The target is a DUF3830 domain-containing protein, possibly just one domain of it.

Target sequence: MIIDFIVDEKYICAIRIFEDVVPKTAAVFREQFPIRTKLQHATLVGDQLFAVLPLVIPMENLILTQDMVAQRREATGSVEGAVIFYSPRQVFGVTYSDDLAIEPLANSYIGEVIDGMTELKLVGEETWRKQDKFVELRIREAEAA

Starting minibinder: MDEPISLEEFKRRLAERAKRKYRRIRKEFPEGSPEYLSALANLLEQIKMTDNPEEILKTMLSD

The predicted pose of the binder on its target:
């Protein structure tokens, strides 16, 4: 499953959902997307853009924030591109750079950015300065063979 | 597997992060500008959602 991350009607980035480890999350997204909501910036917590989604999603592929950060930094040099869902506050979060607070919380580690990281970073820098944008999360249609 | 940091240590780190983010806002924008007020409002809303907002604000405004 690939999610298009569209900001103010412009395609910004694509996110791959880890369907093999978050199958219930993916099923909810398939049923409920597209969703358009306010794009928010996690400012205090770090370089993360987020959207609060009106979705009830079971916790899947739980990982402590510190472990996710450590794994991604070891593998790719940065936590950027990590996508989480935090069910207690219904937060769909996308980390666009390497500054992320080590919260003593577990999140569902649901996916990663696969395209558009440069554009996402620009949106992140704009949004912490001024939160005036909407995001649309839309499942990318499979291309006919 | 590493143990998670304590809640007390996280709260201290979060307050220092708020101080750093507030300093960035003050450095990047003229006080009272629309950009300053927007960024500050966002930071304050997120502080309000924490378990220790008064402690964070006290640290954020300290020198």
């Amino acid at each position: 499953m690939i999610i298009d991350f569209i900001v103010d009607e412009k395609y910004i980035c694509a996110i791959r959902i880890f369907e093999d480890v978050v199958p219930k999350t993916a099923a909810v997204f398939r049923e409920q997307f597209p969703i358009r909501t306010k794009l928010q910036h996690a400012t205090l917590v770090g370089d993360q853009l987020f959207a609060v989604l009106p979705l009830v999603i079971p916790m899947e592929n739980l990982i402590l924030t510190q472990d996710m950060v450590a794994q991604r930094r070891e593998a790719t040099g940065s936590v950027e591109g990590a996508v989480i869902f935090y069910s207690p506050r219904q937060v769909f979060g996308v980390t666009y750079s390497d500054d992320l607070a080590i919260e003593p919380l577990a999140n569902s580690y649901i996916g990663e950015v696969i395209d558009g990281m440069t554009e996402l970073k620009l949106v992140g820098e704009e949004t912490w300065r001024k939160q005036d944008k909407f995001v649309e999360l839309r499942i990318r249609e499979a291309e006919a063979a | 597997m590493d143990e998670p940091i304590s809640l007390e240590e996280f709260k201290r780190r979060l307050a220092e992060r708020a101080k750093r983010k507030y300093r960035r806002i003050r450095k990047e924008f003229p006080e009272g500008s629309p950009e300053y007020l927007s960024a500050l409002a966002n930071l304050l809303e997120q502080i309000k959602m924490t378990d220790n907002p008064e402690e964070i604000l006290k640290t954020m405004l300290s020198d």

All structures here are computed, and every effect on binding is a judgment drawn from a modelled interface rather than a measurement.

Here's my read on step 1, E3I plus R17I: probably no real difference in affinity. Binder position 3, in the opening loop, keeps its backbone hydrogen bond to target Q66. In the binder's first helix, R17 gives up a salt bridge to target D99 and hydrogen bonds to the target's L44 and V45 backbone. Isoleucine instead lies against target L44, D99, L100 and A101, which may compensate. The starting sequence remains the working design.

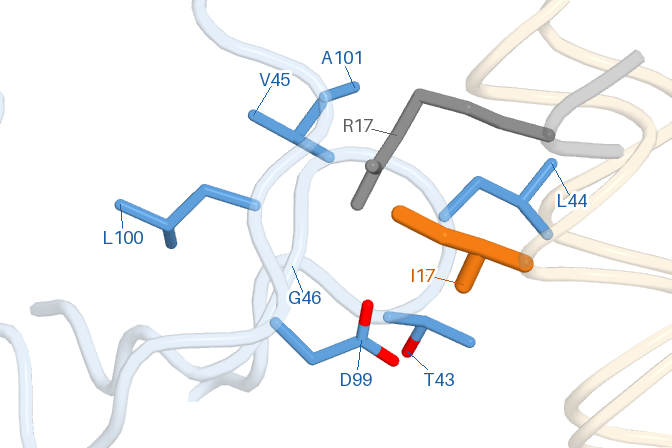
R17I near target L44, V45, D99 and A101, with the old side chain gray, the new one orange and target residues blue. Here and below, any dashes link polar atoms that lie close in one sampled model; the text follows the consensus of the predictions, so the two can differ.

Step 2, F10Y with E28I, yields a predicted binder equivalent to the working design. Both sit in the first helix. Tyrosine covers target I102, E103 and P104 as phenylalanine did. Isoleucine still touches target W128 but cannot keep the salt bridge to target R129, so that charge pair looks dispensable here. Neither is kept.

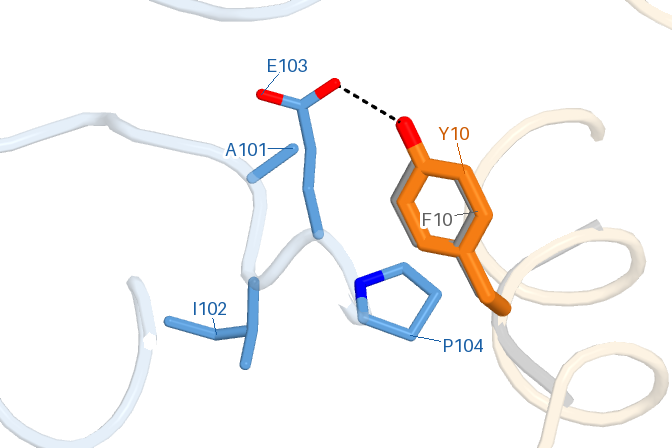
F10Y beside target I102, E103 and P104.

In step 3, I25T with L43E is likely detrimental to binding and is dropped. Binder I25, in the first helix, only grazes target W128, while binder L43, in the second, rests against target T43 and L44. The variant cannot be placed reliably. A charge next to the target's leucine is a plausible problem, but the threonine could contribute too.

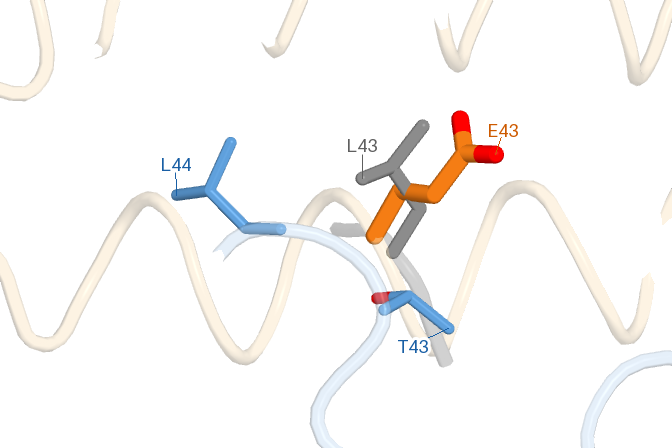
L43E with target T43 and L44.

The F10Y change alone, step 4, is predicted to be neutral for binding. The ring keeps its neighbors and the hydroxyl adds a hydrogen bond to target E103. An exposed hydrogen bond often just replaces one to water, which might explain the tie. F10 stays for now.

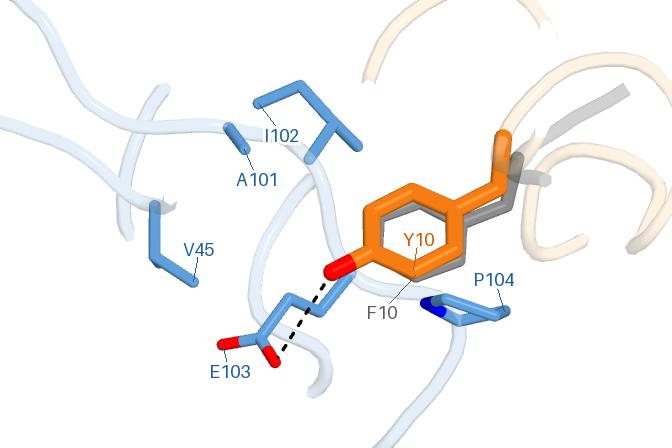
F10Y against the target loop from A101 to P104.

Introducing E3K and R17Q in step 5 is expected to lower binding. Binder position 3 loses its backbone hydrogen bond to target Q66. Glutamine at 17 still reaches the target's L44 and V45 backbone, but loses target D99 and A101. Either substitution could be responsible, and both are discarded.

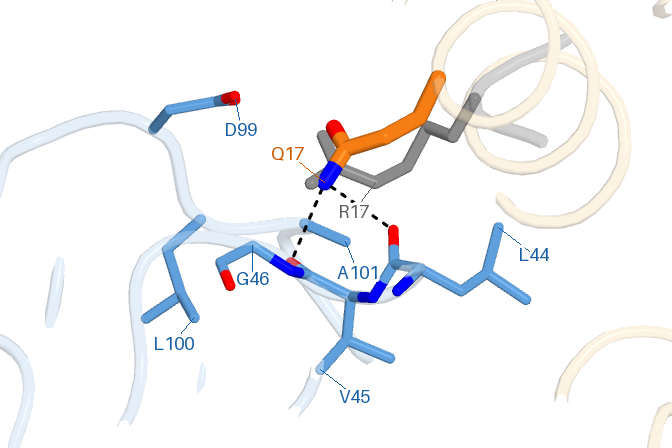
R17Q with target L44, V45, D99 and A101.

The step 6 variant, D2L with R20A, is modelled as binding about as well as the working design. Binder D2 had a backbone hydrogen bond to target Q66, whereas the leucine finds no lasting partner. Alanine removes the first-helix salt bridge from position 20 to target D99, and binder K21 loses its own. Those bridges seem to matter little, but nothing carries forward.

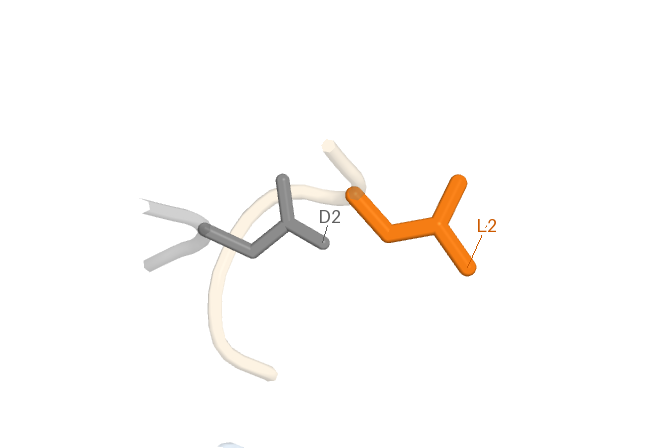
D2L with the old binder laid onto the new pose, and no target residue close enough to draw.

My read on step 7, D2L with A39V: probably a gain in affinity. This time the leucine keeps the backbone bond to target Q66 and also touches target A70. In the second helix, A39 contacted target W128, and the larger valine reaches target R129 too. Extra nonpolar contact is a reasonable explanation, though neither substitution is tested alone. Both enter the working design.

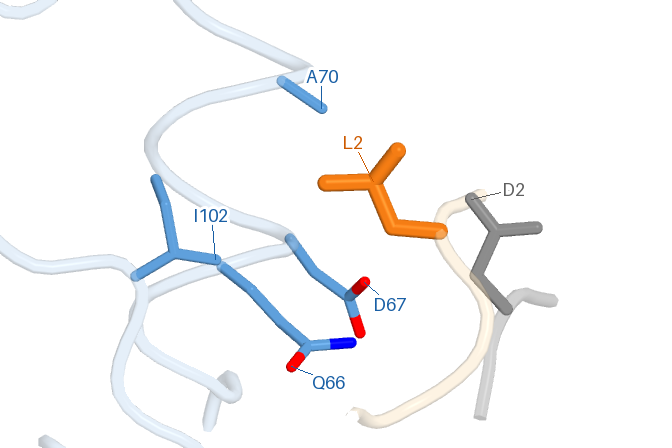
D2L near target Q66, D67 and A70.

Q46N, applied in step 8, yields a looser predicted binder and is rejected. From the second helix, Q46 hydrogen bonds to the target backbone at H41, T43 and L44. Asparagine has the same amide on a shorter arm, and keeps the T43 and L44 bonds while missing H41. Reduced reach may contribute, though that needn't make the lost bond indispensable.

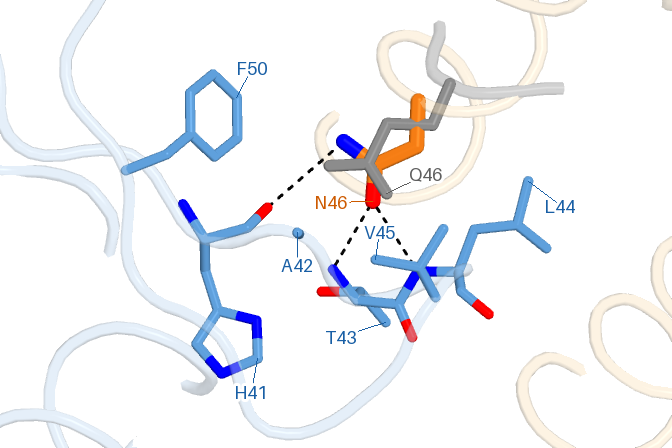
Q46N along the target loop from H41 to V45.

Step 9, F10L with R24Y, is likely very detrimental to binding. Leucine keeps target E103 and P104 but loses I102, which the ring reached. Tyrosine at 24, in the first helix, stays against target W128 but forfeits the salt bridge to target E125. Binder L14 also parts from target L44. With both ends of the helix altered, the blame can't be assigned, and neither is kept.

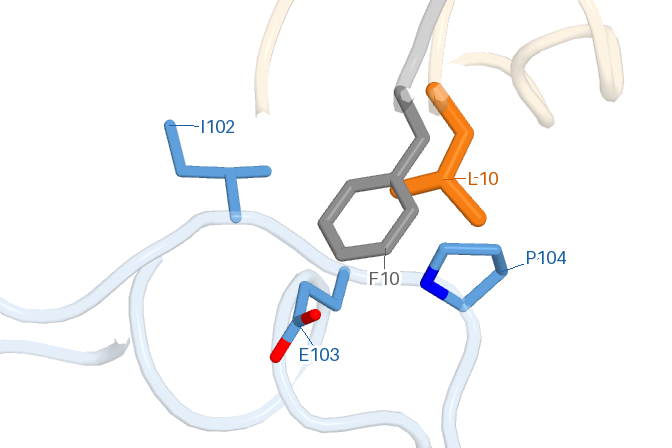
F10L with target I102, E103 and P104.

The E35D change in step 10 is neutral for predicted binding. This second-helix glutamate only brushes target R129, and the shorter aspartate holds no contact, so there seems little to lose. Binder L2 picks up a backbone hydrogen bond to target D67 without evident benefit. E35 stays.

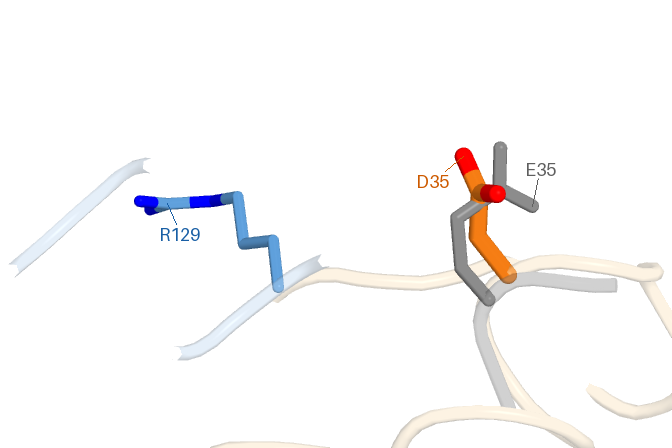
E35D and target R129.

Introducing R20Q in step 11 should leave predicted binding intact. The salt bridge to target D99 disappears, and glutamine makes no replacement contact. Together with the earlier alanine, this suggests binder position 20 is permissive. The working design keeps its arginine.

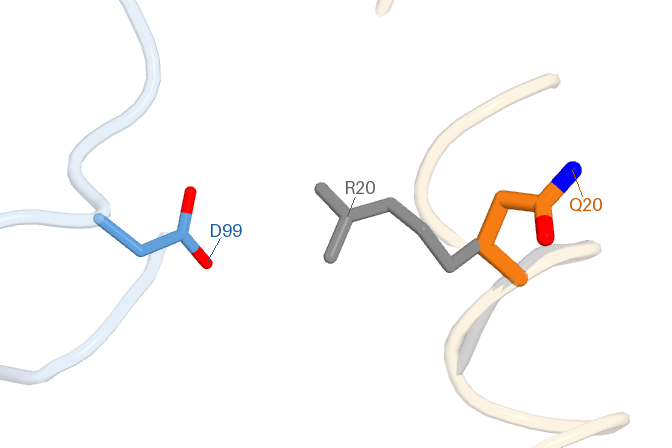
R20Q and target D99.

Step 12's variant, R17V with M49W, is predicted to be a much worse binder and is set aside. Valine cannot supply arginine's polar contacts, and a bulky tryptophan replaces a second-helix methionine that just skimmed target R89. No dependable pose emerges, so there are no new contacts to explain the drop.

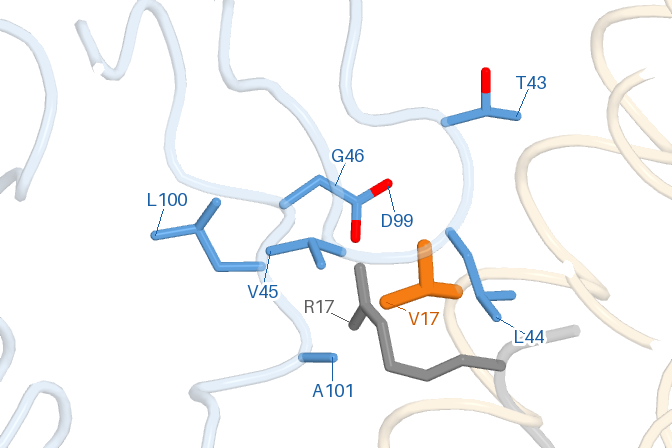
R17V with target T43 to G46 and D99 to A101.

For step 13, R17Q with Q46P, my read is probably no real change in affinity. Glutamine at 17 keeps the bonds to the target's L44 and V45 backbone and the contact with target A101, but loses D99. Proline gives up Q46's hydrogen bonds and simply leans on target L44. Meanwhile binder I5 meets target I102, and binder K21 forms a salt bridge with target D47. These might compensate, but the contacts don't really explain why this pair is tolerated when Q46N is not. Neither is adopted.

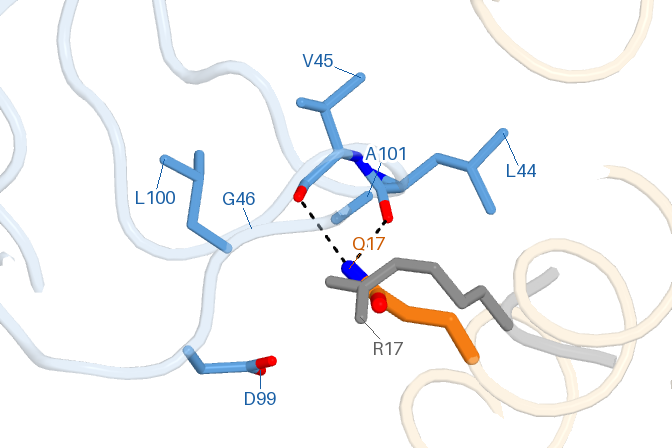
R17Q between target L44, V45 and D99 to A101.

Step 14, R17F with E28R, yields a far looser predicted binder. No trustworthy pose is found. Phenylalanine removes position 17's polar contacts, while arginine at 28 puts a positive charge where glutamate paired with target R129. Ring bulk, charge repulsion or both could be at work, and the pair is dropped.

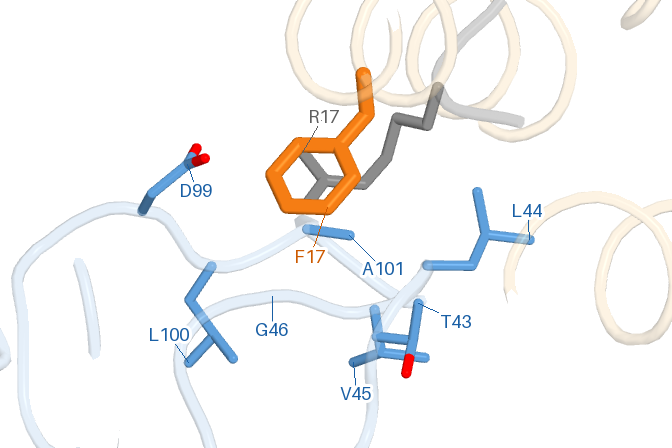
R17F near target L44, V45, D99 and A101.

In step 15, F10Y with K21Q is likely beneficial for binding. Tyrosine hydrogen bonds to target E103 and stays against P104, though it leaves I102. In the first helix, position 21 trades its salt bridge to target D99 for contact with target T43 and a hydrogen bond to target W128. Binder I25 also settles against that tryptophan. F10Y alone was neutral in an earlier background, which points toward K21Q or the combination. Both join the working design.

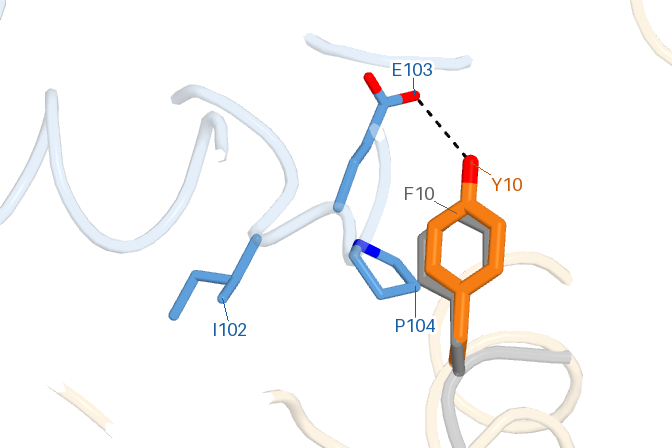
F10Y beside target I102, E103 and P104.

The R17Y and M49Q changes in step 16 are predicted to hurt binding badly. Tyrosine lies against target L44, V45 and G46 and hydrogen bonds to target D99, but arginine's salt bridge and backbone bonds are gone. Glutamine at 49 loses target R89. Elsewhere, binder I5, Y10 and S38 lose their hydrogen bonds to target Q66, E103 and Q131, respectively, which suggests a wider disturbance. Both are discarded.

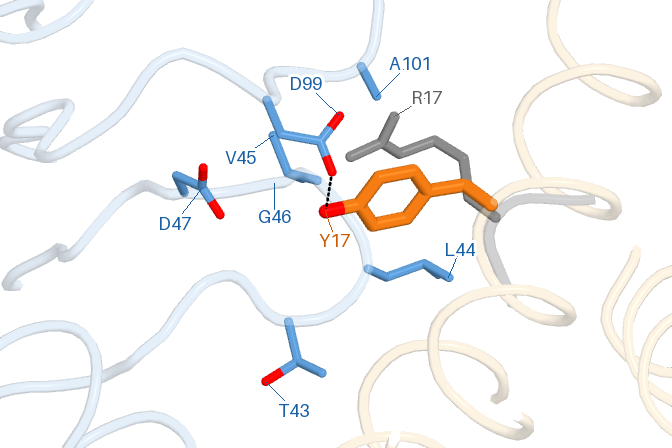
R17Y with target L44, V45, G46 and D99.

Introducing R17Y and F29M in step 17 is expected to lower binding sharply. Methionine, in the loop between the binder's helices, keeps phenylalanine's contacts with target W128 and R129. Tyrosine again sits against target L44 to G46 and D99, now without a hydrogen bond. Every aromatic tried at 17 accompanies a large predicted loss, so I suspect a ring fits poorly, although it always comes with another substitution. Neither is retained.

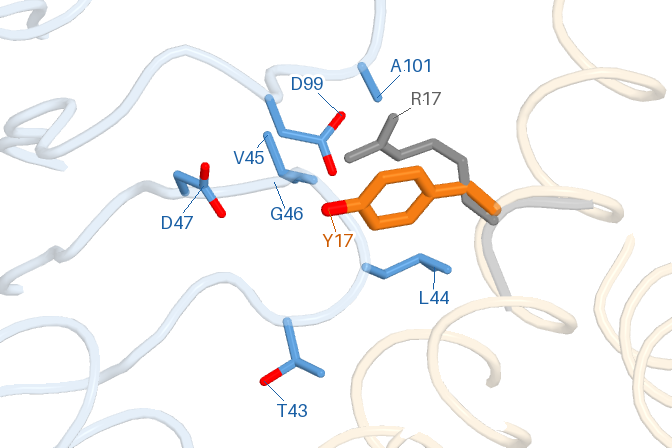
R17Y near target T43 to D47, D99 and A101.

The step 18 variant, R13Q, is a better predicted binder than the working design and replaces it. This first-helix arginine hardly reached target I102. Glutamine rests against target A101 and hydrogen bonds to the I102 backbone, while binder I5 also gains contact with I102. Binder R17 loses its bond to the target's L44 backbone, but the shorter, neutral amide apparently suits this loop well enough to outweigh that.

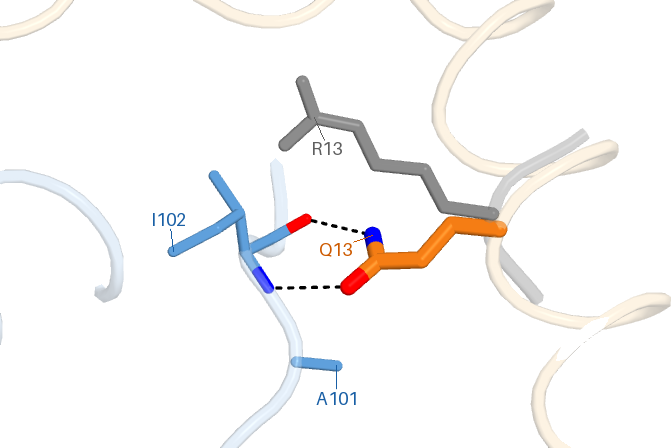
R13Q with target A101 and I102.

My read on M49E in step 19: probably no real difference in affinity. The methionine's contact with target R89 is marginal, and glutamate forms no stable interaction despite its complementary charge. M49 stays.

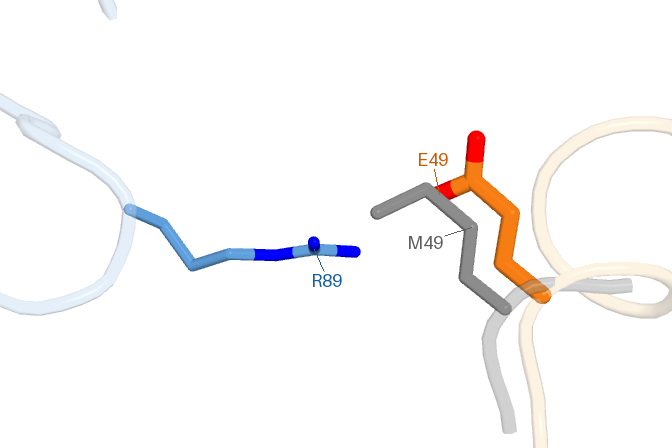
M49E and target R89.

The best design overall comes from step 18 and carries D2L, F10Y, R13Q, K21Q and A39V. It has a confidently modelled interface and is predicted to bind far better than the start.

Final sequence: MLEPISLEEYKRQLAERAKRQYRRIRKEFPEGSPEYLSVLANLLEQIKMTDNPEEILKTMLSD

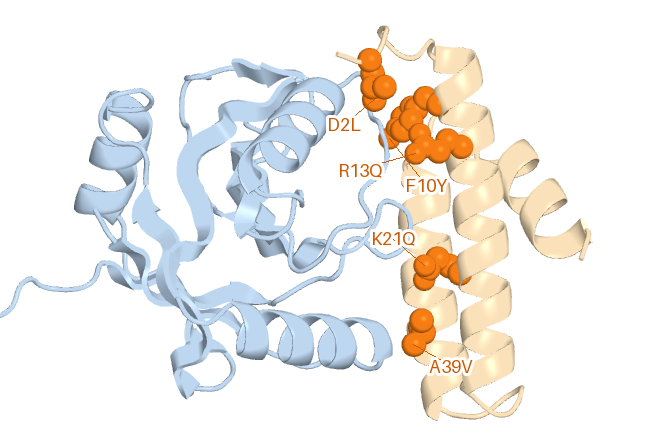
The whole final complex, with the target pale blue, the binder pale orange and side chains that differ from the start as orange spheres.

So what does this target want? The predictions favor nonpolar cover around its W128 and L44. Binder I25, F29 and V39 surround the tryptophan, joined by a hydrogen bond from Q21, while binder L14, L43 and I47 meet the leucine.

Along the target's loops, they favor polar side chains that reach the backbone: binder Q13 for target I102, R17 for target V45, and N42 and Q46 for the stretch from target H41 to L44. An aromatic at binder position 10 suits target E103 and P104, and the binder's opening loop holds target Q66 through its backbone. Binder R24, paired with target E125, is worth keeping, though it is never tested alone. Positions 20, 35 and 49 look more forgiving, and salt bridges to target D99 appear negotiable.

The predictions argue against asparagine at binder position 46 and, less directly, aromatics at 17. Treat K3, L10, V17, Y24, T25, R28, E43 and W49 in the binder as suspects only, since each appears solely in a pair predicted to weaken binding.